# Side-chain changes at an antibody interface with a Sphingomonas MerR-type protein

The target is an HTH merR-type domain-containing protein from Sphingomonas, possibly a single domain of it: MSDPLGYHEPEAARILGVAPRTLRRWRQNGAVSYSLTPGGRVRYSDEDLRQLRSRMRVSATVGHTMPPMA

The starting binder is an antibody Fv with heavy and light variable domains: VH: QVQLVQSGAEVKKPGSSVKVSCKASGGSFSKSVISWVRQAPGQGLEWMGGIYPAKGNTNYAQKFQGRVTITADESTSTAYMELSSLRSEDTAVYYCARMGPPGPDGEVENVWGQGTMVTVSS VL: QSVLTQPPSVSGAPGQRVTISCTGGNSDDDDDERLHWYQQLPGAAPKLLIYGSNTRPSGVPDRFSGSQSGTSASLAITGLQADDEADYYCQSIDDDSDTPFFGGGTQLTVL

In silico complex, binder last:
């Protein structure tokens, strides 16, 4: 059952296709956004995972020119 | 260095309310969970509820639902716990504590306040 | 209603090793929120001793260690000292209700 605040860490890692300890390391290094529940548990929203997933993509660019960031 | 400093001891009559404050200094107030845990004389630790100040959301133990209210004021880095309809069984030391996983850069801010004795007597 | 079970008391002589058990907690091996241990010295507030079942915060001596297999967790104290005489609590979180809960506590006596 999904938590309204998002996925707990092992489930989020499974969605991303990484080991839970990898996602934990990223969180501890400040590389991923997350929230806490009032009971003190880590949660990842769909948006948190979406943003991280987009940063994990390998660019398909083959030249030196990149589109301007908007 | 993170510190939690609580308001002083209180003596209350049955049926009244008590509001205990917990002021944080050092570290980030809004990005940690502040919990309230009580301990009756000679007894164990009992979690009452918690708040995540960044979102303002709370959760309470079922035993205290309807009697406890936890709030936070980010501008003063202070959390509050109010317990109403006091009974003699509510006589305890009330602790605030930062609870949650280690944060970025290995920050571990799990610290406890010094405790506030609340005595409920007729 | 989740329950953490600890022995009410344990004892040991100075220099010995003691263990304190805690059963019934969160068993997810890949979650650093699994199970925590607190030390409460006489007259003092509790202090975090071990988090994520086996990790010591800065300033906790390495003679304190934690382990967990399934729902069975253990706190080990080696080189027992008189200053270790305290109450020890394990703590887990009921994930369905988002509720932290503590074991009943273990009184350690150093003889």
């Amino acid at each position: 059952m999904s938590d309204p605040l998002g996925y707990h860490e092992p489930e989020a890692a499974r969605i991303l296709g990484v080991a839970p300890r990898t996602l934990r390391r990223w969180r501890q290094n400040g590389a991923v956004s997350y929230s806490l529940t009032p009971g003190g548990r880590v949660r990842y929203s769909d948006e948190d995972l979406r943003q991280l997933r987009s940063r994990m993509r390998v660019s398909a660019t083959v030249g030196h020119t990149m589109p301007p960031m908007a | 260095q993170v510190q939690l400093v609580q308001s002083g001891a209180e003596v209350k009559k049955p049926g009244s309310s008590v509001k205990v404050s917990c002021k944080a200094s050092g570290g980030s107030f809004s990005k940690s969970v502040i919990s309230w845990v009580r301990q009756a004389p000679g007894q164990g630790l009992e979690w009452m509820g918690g708040i995540y100040p960044a979102k303002g959301n709370t959760n309470y133990a079922q035993k205290f639902q309807g009697r406890v209210t936890i709030t936070a004021d980010e501008s003063t880095s202070t959390a509050y716990m109010e317990l109403s309809s006091l009974r003699s069984e509510d006589t305890a030391v009330y602790y605030c504590a930062r609870m949650g996983p280690p944060g970025p850069d290995g920050e571990v801010e799990n610290v406890w306040g010094q405790g506030t004795m609340v005595t409920v007597s007729s | 209603q989740s329950v953490l079970t600890q022995p009410p008391s344990v004892s040991g002589a100075p220099g010995q090793r003691v263990t304190i058990s805690c059963t019934g907690g969160n068993s997810d091996d890949d979650d650093d929120e699994r199970l925590h241990w607190y030390q409460q010295l006489p007259g003092a507030a509790p202090k975090l001793l071990i988090y994520g079942s086996n990790t010591r915060p800065s300033g906790v001596p390495d003679r304190f260690s934690g382990s967990q297999s399934g729902t069975s967790a253990s706190l080990a104290i080696t080189g027992l000292q008189a200053d270790d005489e305290a109450d020890y609590y394990c703590q887990s979180i009921d994930d369905d209700s988002d509720t932290p809960f503590f074991g009943g506590g273990t009184q350690l006596t150093v003889l």

The site centres on target residues Leu36 to Val42, two short strands joined by a turn at Pro38 and Gly39. Initially, the heavy chain rests against Leu36, Pro38 and Val42, while light Asp31 and Asp95 form salt bridges with target Arg41. Numbering is sequential along each chain, not by an antibody scheme.

All structures and effects described here come from computation, not from experiment. Each trial is compared with its parent, the best design up to that point.

## 1. Heavy Met99

When heavy p.Met99Ile is introduced, the predicted complex is about as tight as the parent's. Met99, in CDR-H3, only grazes target Gly40, and isoleucine makes no lasting contact. Light Asp30 also loses touch with target Pro20. Neither contact seems to matter much, and the parent is retained.

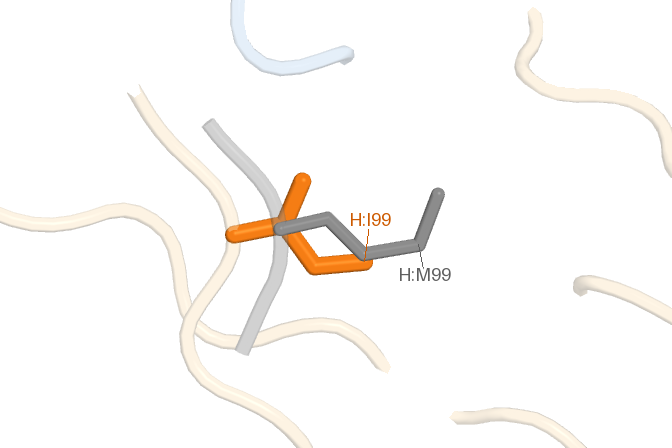
Heavy p.Met99Ile, with the old side chain gray and the new one orange; target residues, blue in the close-ups, are too distant to be drawn here. The close-ups each come from a single predicted structure, whose polar contacts are dashed; the text counts only contacts that most of the models share.

## 2. Heavy Pro101

The heavy p.Pro101Arg variant is set against the parent, and its predicted binding is inferior. Pro101, in CDR-H3, lies against target Leu36 and Val42, whereas the variant cannot be placed reliably. A long, charged side chain probably suits this nonpolar patch poorly, and the loop also loses proline's rigidity.

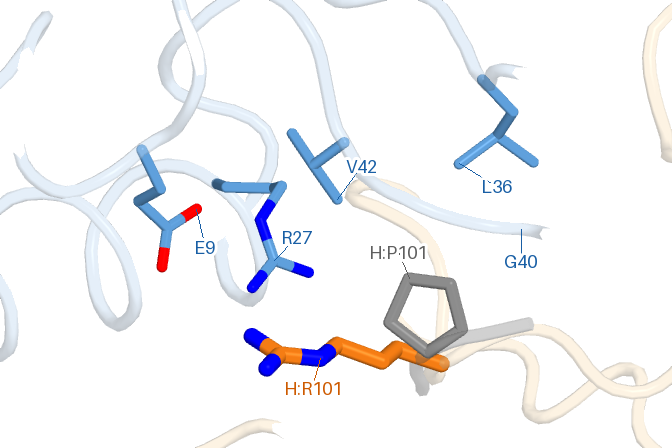
Heavy p.Pro101Arg with target Glu9, Arg27, Leu36, Gly40 and Val42.

## 3. Heavy Pro102

Incorporating heavy p.Pro102Tyr is expected to reduce affinity. Pro102 merely brushes target Arg27 and Gln28, yet with tyrosine no dependable binding geometry emerges. Such faint contacts do not explain the loss, which may reflect the ring's bulk or an altered CDR-H3 shape.

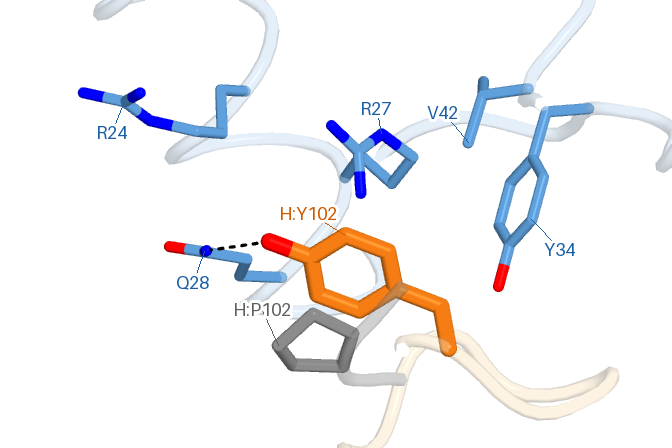
Heavy p.Pro102Tyr with target Arg24, Arg27, Gln28, Tyr34 and Val42.

## 4. Light Asp32

The light p.Asp32Tyr variant's affinity is estimated to be close to the parent's. Asp32, in CDR-L1, has only marginal contact with target Arg24, and tyrosine finds no steady partner. The position appears to contribute little in this parent, which is kept.

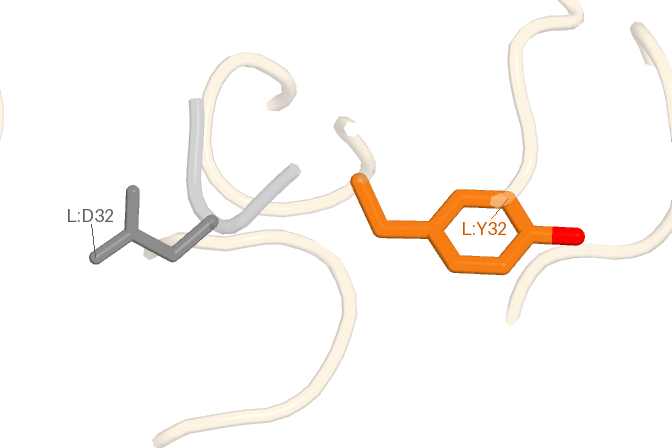
Light p.Asp32Tyr, with the old binder laid onto the new pose and no target residue near enough to draw.

## 5. Heavy Val33 and light Glu33

Together, heavy p.Val33Gln and light p.Glu33Gln likely make a looser binder, according to the prediction. Heavy Val33, in CDR-H1, nestles against target Leu36, Pro38 and Gly40, while light Glu33 skims Arg41 and Val42. The variant's placement is uncertain. Either a polar amide in a nonpolar contact or the removal of negative charge near Arg41 could be responsible.

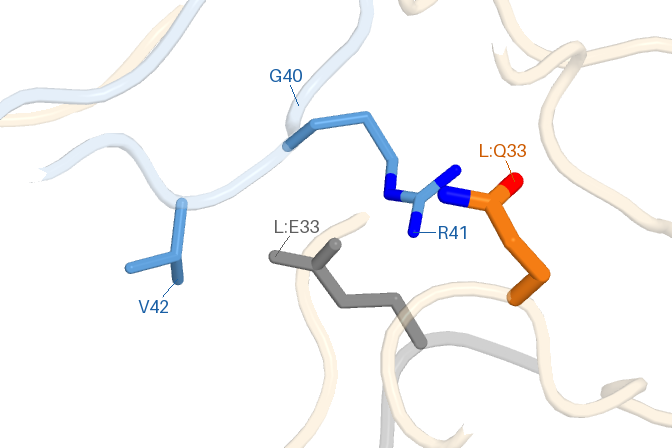
Light p.Glu33Gln, laid onto the parent's pose, with target Gly40, Arg41 and Val42.

## 6. Heavy Val33

For heavy p.Val33Asn, the model indicates impaired binding. No reliable arrangement replaces valine's fit against target Leu36, Pro38 and Gly40. Asparagine is similar in size but polar, so this single mutation suggests a need for nonpolar character, consistent with the glutamine variant.

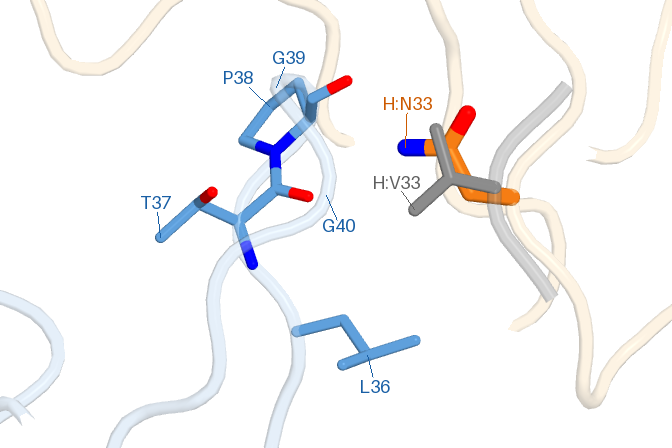
Heavy p.Val33Asn, laid onto the parent's pose, with target Leu36 through Gly40.

## 7. Heavy Gly50 and Pro104

When heavy p.Gly50Glu and p.Pro104Ala are introduced, the predicted complex is weaker. In the parent, Gly50 of CDR-H2 just reaches target Pro38, and Pro104 of CDR-H3 rests on target Gly30. The variant has no well-defined pose. Glutamate may crowd the turn, or alanine may loosen the loop; the pair does not distinguish these.

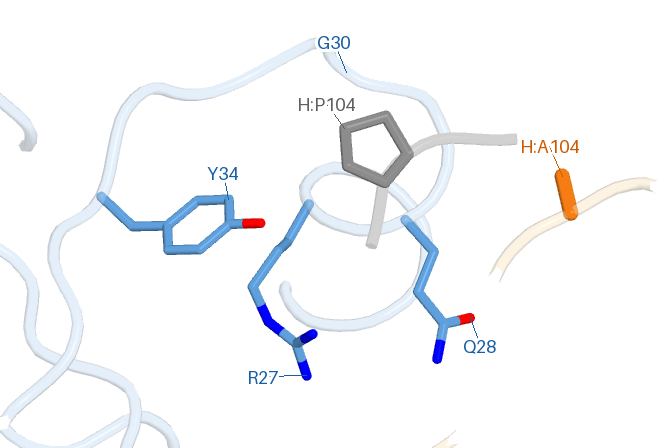
Heavy p.Pro104Ala, laid onto the parent's pose, with target Arg27, Gln28, Gly30 and Tyr34.

## 8. Heavy Asn57 and light Arg34

The variant with heavy p.Asn57His and light p.Arg34Tyr is set against the parent, and its predicted binding is superior. His57, in CDR-H2, keeps asparagine's contact with target Pro38 and adds Leu5. Light Arg34 has no stable partner, whereas Tyr34 lies against target Arg41 and hydrogen-bonds to the Val42 backbone. Light Ile93 gains contacts with Gly39, Gly40 and, through a backbone hydrogen bond, Arg41; light Asp30 leaves Pro20.

Replacing a positive charge near Arg41 with a hydrogen-bonding ring is plausibly helpful, although neither mutation is tested alone. Both pass into the new parent.

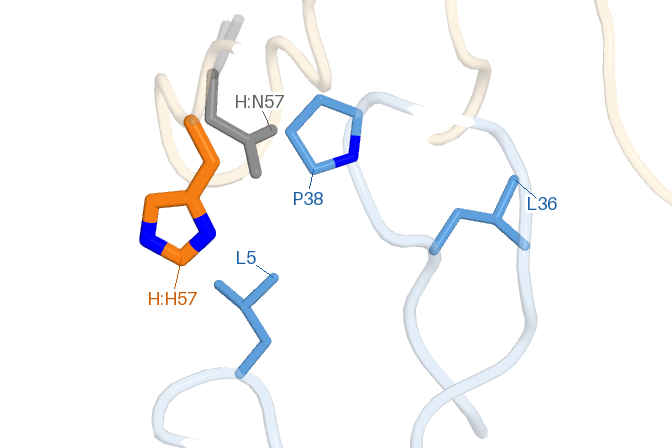
Heavy p.Asn57His with target Leu5, Leu36 and Pro38.

## 9. Heavy Tyr52 and light Tyr34

Incorporating heavy p.Tyr52Leu and light p.Tyr34Asp is expected to reduce affinity sharply. In the parent, heavy Tyr52 of CDR-H2 covers target Ser35 and Leu36, and light Tyr34 engages Arg41 and Val42. Without both rings, the binder cannot be positioned with confidence. Aspartate's charge should suit Arg41, but apparently does not offset the combined changes.

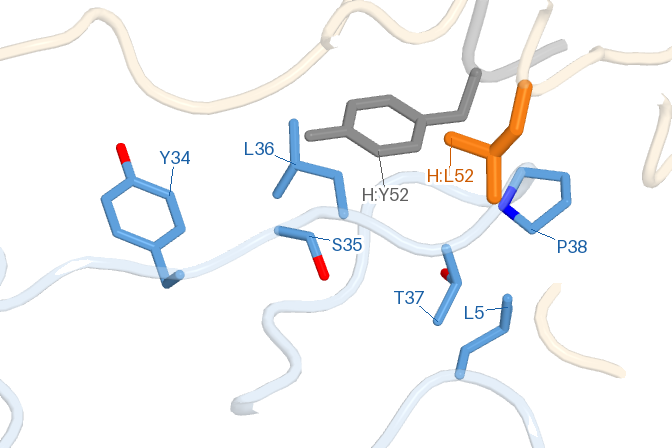
Heavy p.Tyr52Leu with target Leu5 and Tyr34 through Pro38.

## 10. Heavy Lys31 and Tyr52

With heavy p.Lys31Gln and p.Tyr52His, affinity is estimated to be far lower than the parent's. Lys31 only grazes target Leu36, while Tyr52 sits against Ser35 and Leu36; the variant's contacts are unresolved. The smaller, more polar histidine ring is the likelier cause, though the lysine mutation cannot be excluded.

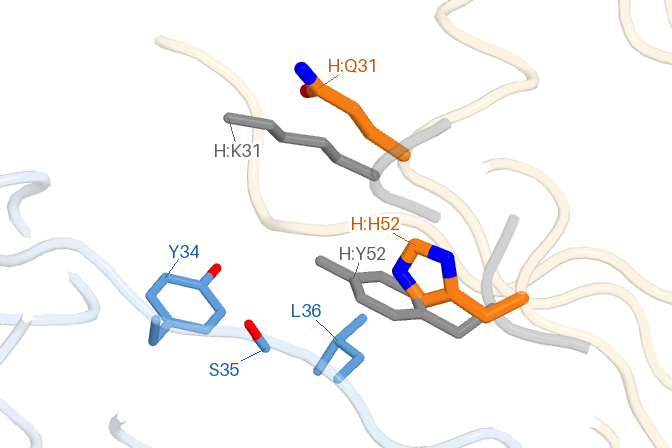
Heavy p.Tyr52His and p.Lys31Gln with target Tyr34, Ser35 and Leu36.

## 11. Heavy Asn59 and Pro101

Heavy p.Asn59Ile with p.Pro101Asp likely gives a much looser modelled complex. Asn59, in CDR-H2, adjoins target Pro38, and Pro101 meets Leu36 and Val42, but the variant yields no trustworthy pose. As with arginine earlier, charge in place of Pro101 may be unwelcome, although isoleucine could share the blame.

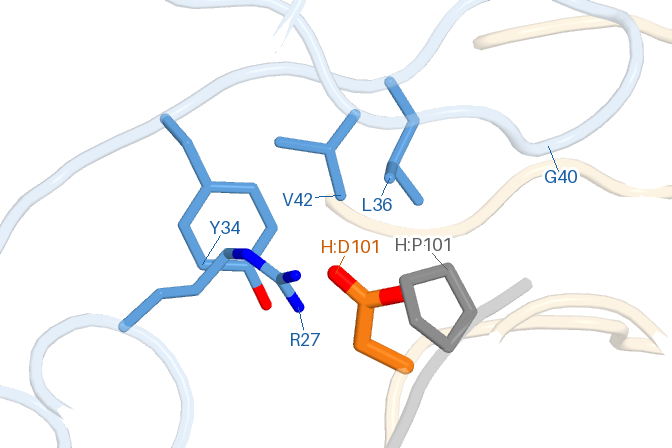
Heavy p.Pro101Asp, laid onto the parent's pose, with target Arg27, Tyr34, Leu36, Gly40 and Val42.

## 12. Heavy Tyr52 and light Ile93

For heavy p.Tyr52Asp with light p.Ile93Met, the model indicates severely impaired binding. The parent's Tyr52 covers target Ser35 and Leu36, and Ile93 of CDR-L3 fits along Gly39 to Arg41; neither replacement can be located reliably. Every Tyr52 substitution tried accompanies a large predicted loss, suggesting that its broad ring matters, but each comes with a second mutation.

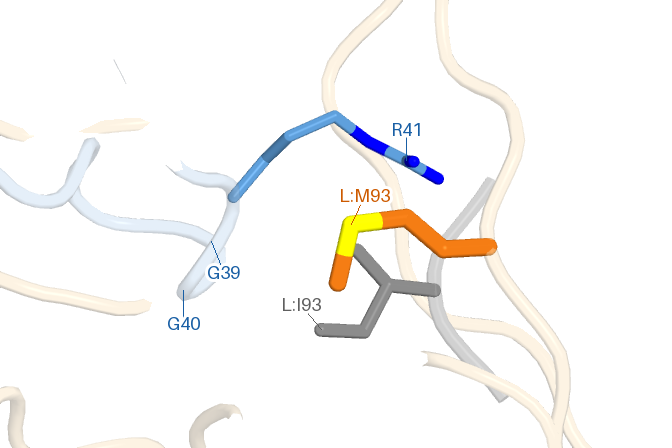
Light p.Ile93Met with target Gly39, Gly40 and Arg41.

## 13. Heavy His57

When heavy p.His57Thr is introduced, the predicted complex is tighter. Threonine keeps the contact with target Pro38 and gives up histidine's contact with Leu5, which therefore seems dispensable. Its compact, branched side chain may sit better beside the proline, though the contacts alone do not explain the gain. This variant becomes the parent.

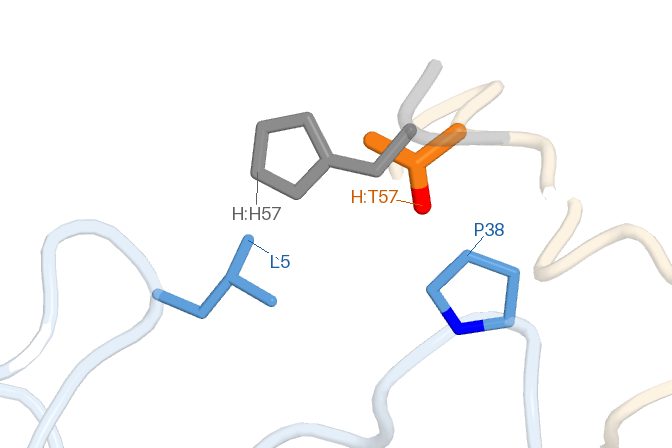
Heavy p.His57Thr with target Leu5 and Pro38.

## 14. Heavy Asn59 and light Asp32

The variant with heavy p.Asn59Phe and light p.Asp32Glu is set against the parent, and its predicted binding is far inferior. In this parent, Asn59 touches target Pro38 and Asp32 now forms a salt bridge with target Arg24. The variant lacks a credible pose. Since glutamate preserves the charge, crowding by phenylalanine is a reasonable suspicion, but it is not tested alone.

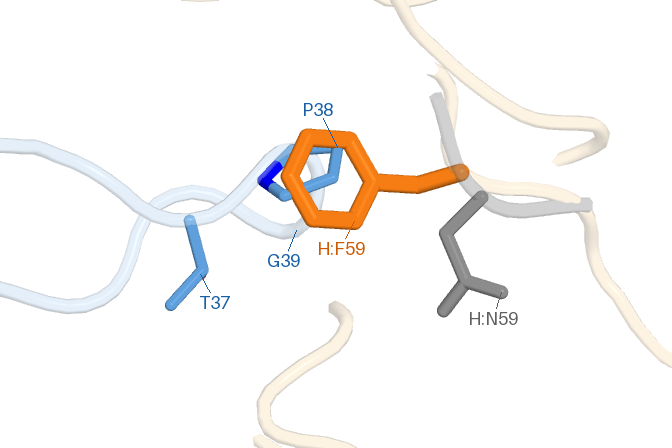
Heavy p.Asn59Phe, laid onto the parent's pose, with target Thr37, Pro38 and Gly39.

## 15. Light Ile93

Incorporating light p.Ile93Phe is expected to reduce affinity greatly. Ile93 lies along target Gly39, Gly40 and Arg41, with a backbone hydrogen bond to the last; with phenylalanine, the docking becomes uncertain. Both this and the earlier methionine are hydrophobic, so the position probably requires isoleucine's particular shape against the turn.

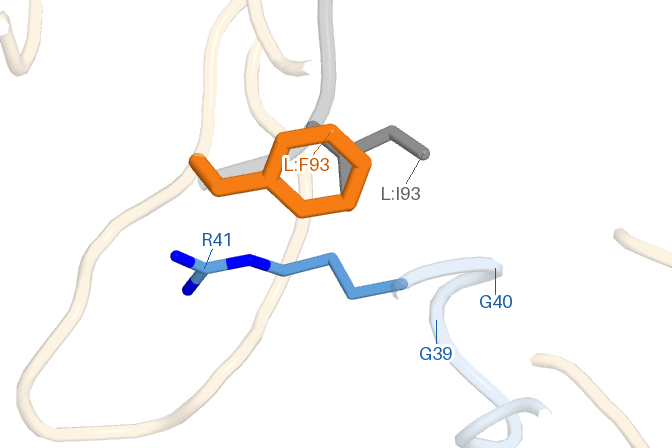
Light p.Ile93Phe with target Gly39, Gly40 and Arg41.

## 16. Heavy Asp105 and light Pro100

With heavy p.Asp105Thr and light p.Pro100Val, affinity is estimated to be higher than the parent's. Local contacts hardly change: heavy residue 105 still grazes target Gln28, and light residue 100 still meets Gly39. Elsewhere, heavy Pro101 shifts from target Val42 to Tyr34, heavy Pro102 takes up Val42 and makes a backbone hydrogen bond with Arg27, and heavy Pro104 leaves Gly30. The benefit may thus come from a reseated CDR-H3, though it cannot be assigned to either mutation. Both are carried forward.

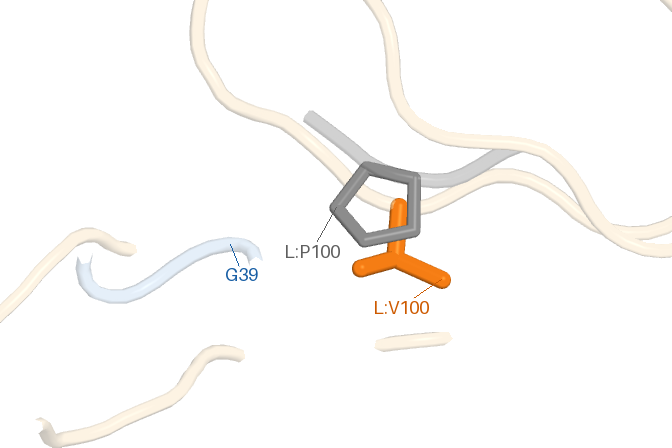
Light p.Pro100Val with target Gly39.

## 17. Heavy Lys55 and light Asp94

Heavy p.Lys55Phe with light p.Asp94Trp likely makes a looser binder in the model. Lys55 of CDR-H2 only brushes target Ser35, whereas phenylalanine settles against Ser35 and Leu5. Light residue 94 stays marginal to Arg41. However, heavy Pro102 loses its hydrogen bond with Arg27, and light Asp30 loses both its contact with Pro10 and its salt bridge with Arg41. These losses seem to outweigh the added nonpolar contact, and the parent stands.

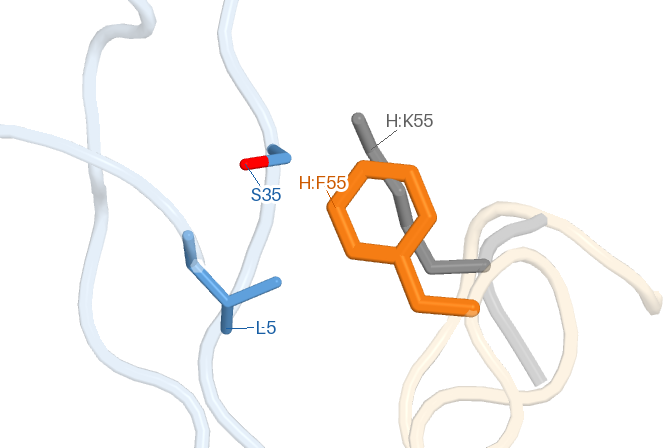
Heavy p.Lys55Phe with target Leu5 and Ser35.

## The resulting design and what the target favors

The best design, from trial 16, carries heavy p.Asn57Thr and p.Asp105Thr with light p.Arg34Tyr and p.Pro100Val. It is predicted to bind far better than the starting Fv, with moderate confidence in the interface.

Its sequence is: VH: QVQLVQSGAEVKKPGSSVKVSCKASGGSFSKSVISWVRQAPGQGLEWMGGIYPAKGTTNYAQKFQGRVTITADESTSTAYMELSSLRSEDTAVYYCARMGPPGPTGEVENVWGQGTMVTVSS VL: QSVLTQPPSVSGAPGQRVTISCTGGNSDDDDDEYLHWYQQLPGAAPKLLIYGSNTRPSGVPDRFSGSQSGTSASLAITGLQADDEADYYCQSIDDDSDTVFFGGGTQLTVL

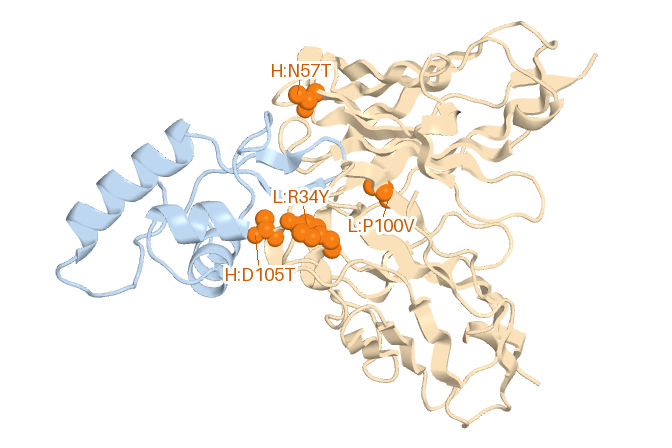
The whole final complex, with the target pale blue, the binder pale orange and side chains that differ from the start as orange spheres.

On the heavy chain, the predictions favor a close, uncharged fit around target Leu36 and Pro38: nonpolar Val33, aromatic Tyr52, and compact Thr57 and Asn59. They also favor keeping Pro101 and Pro102, which meet target Tyr34, Val42 and Arg27.

On the light chain, they favor branched Ile93 against the glycine turn, with Val100 alongside and Tyr34 reaching target Arg41 and the Val42 backbone. Acidic side chains complement the target's arginines: Asp30, Asp31 and Asp95 pair with Arg41, Asp95 also with Arg43, Asp32 with Arg24, and Glu33 with Arg24 and Arg27, despite lying near the like-charged target Glu9. Light Asp98 hydrogen-bonds to Thr37 and the Gly39 backbone.

Single mutations argue most clearly against a polar amide at heavy 33, arginine at heavy 101, and bulky rings at heavy 102 or light 93. Paired mutations caution, less directly, against replacing heavy Tyr52, heavy Asn59 or light Tyr34. Overall, the predictions favor preserving the fit around the turn and the salt bridges over adding peripheral contact with target Leu5.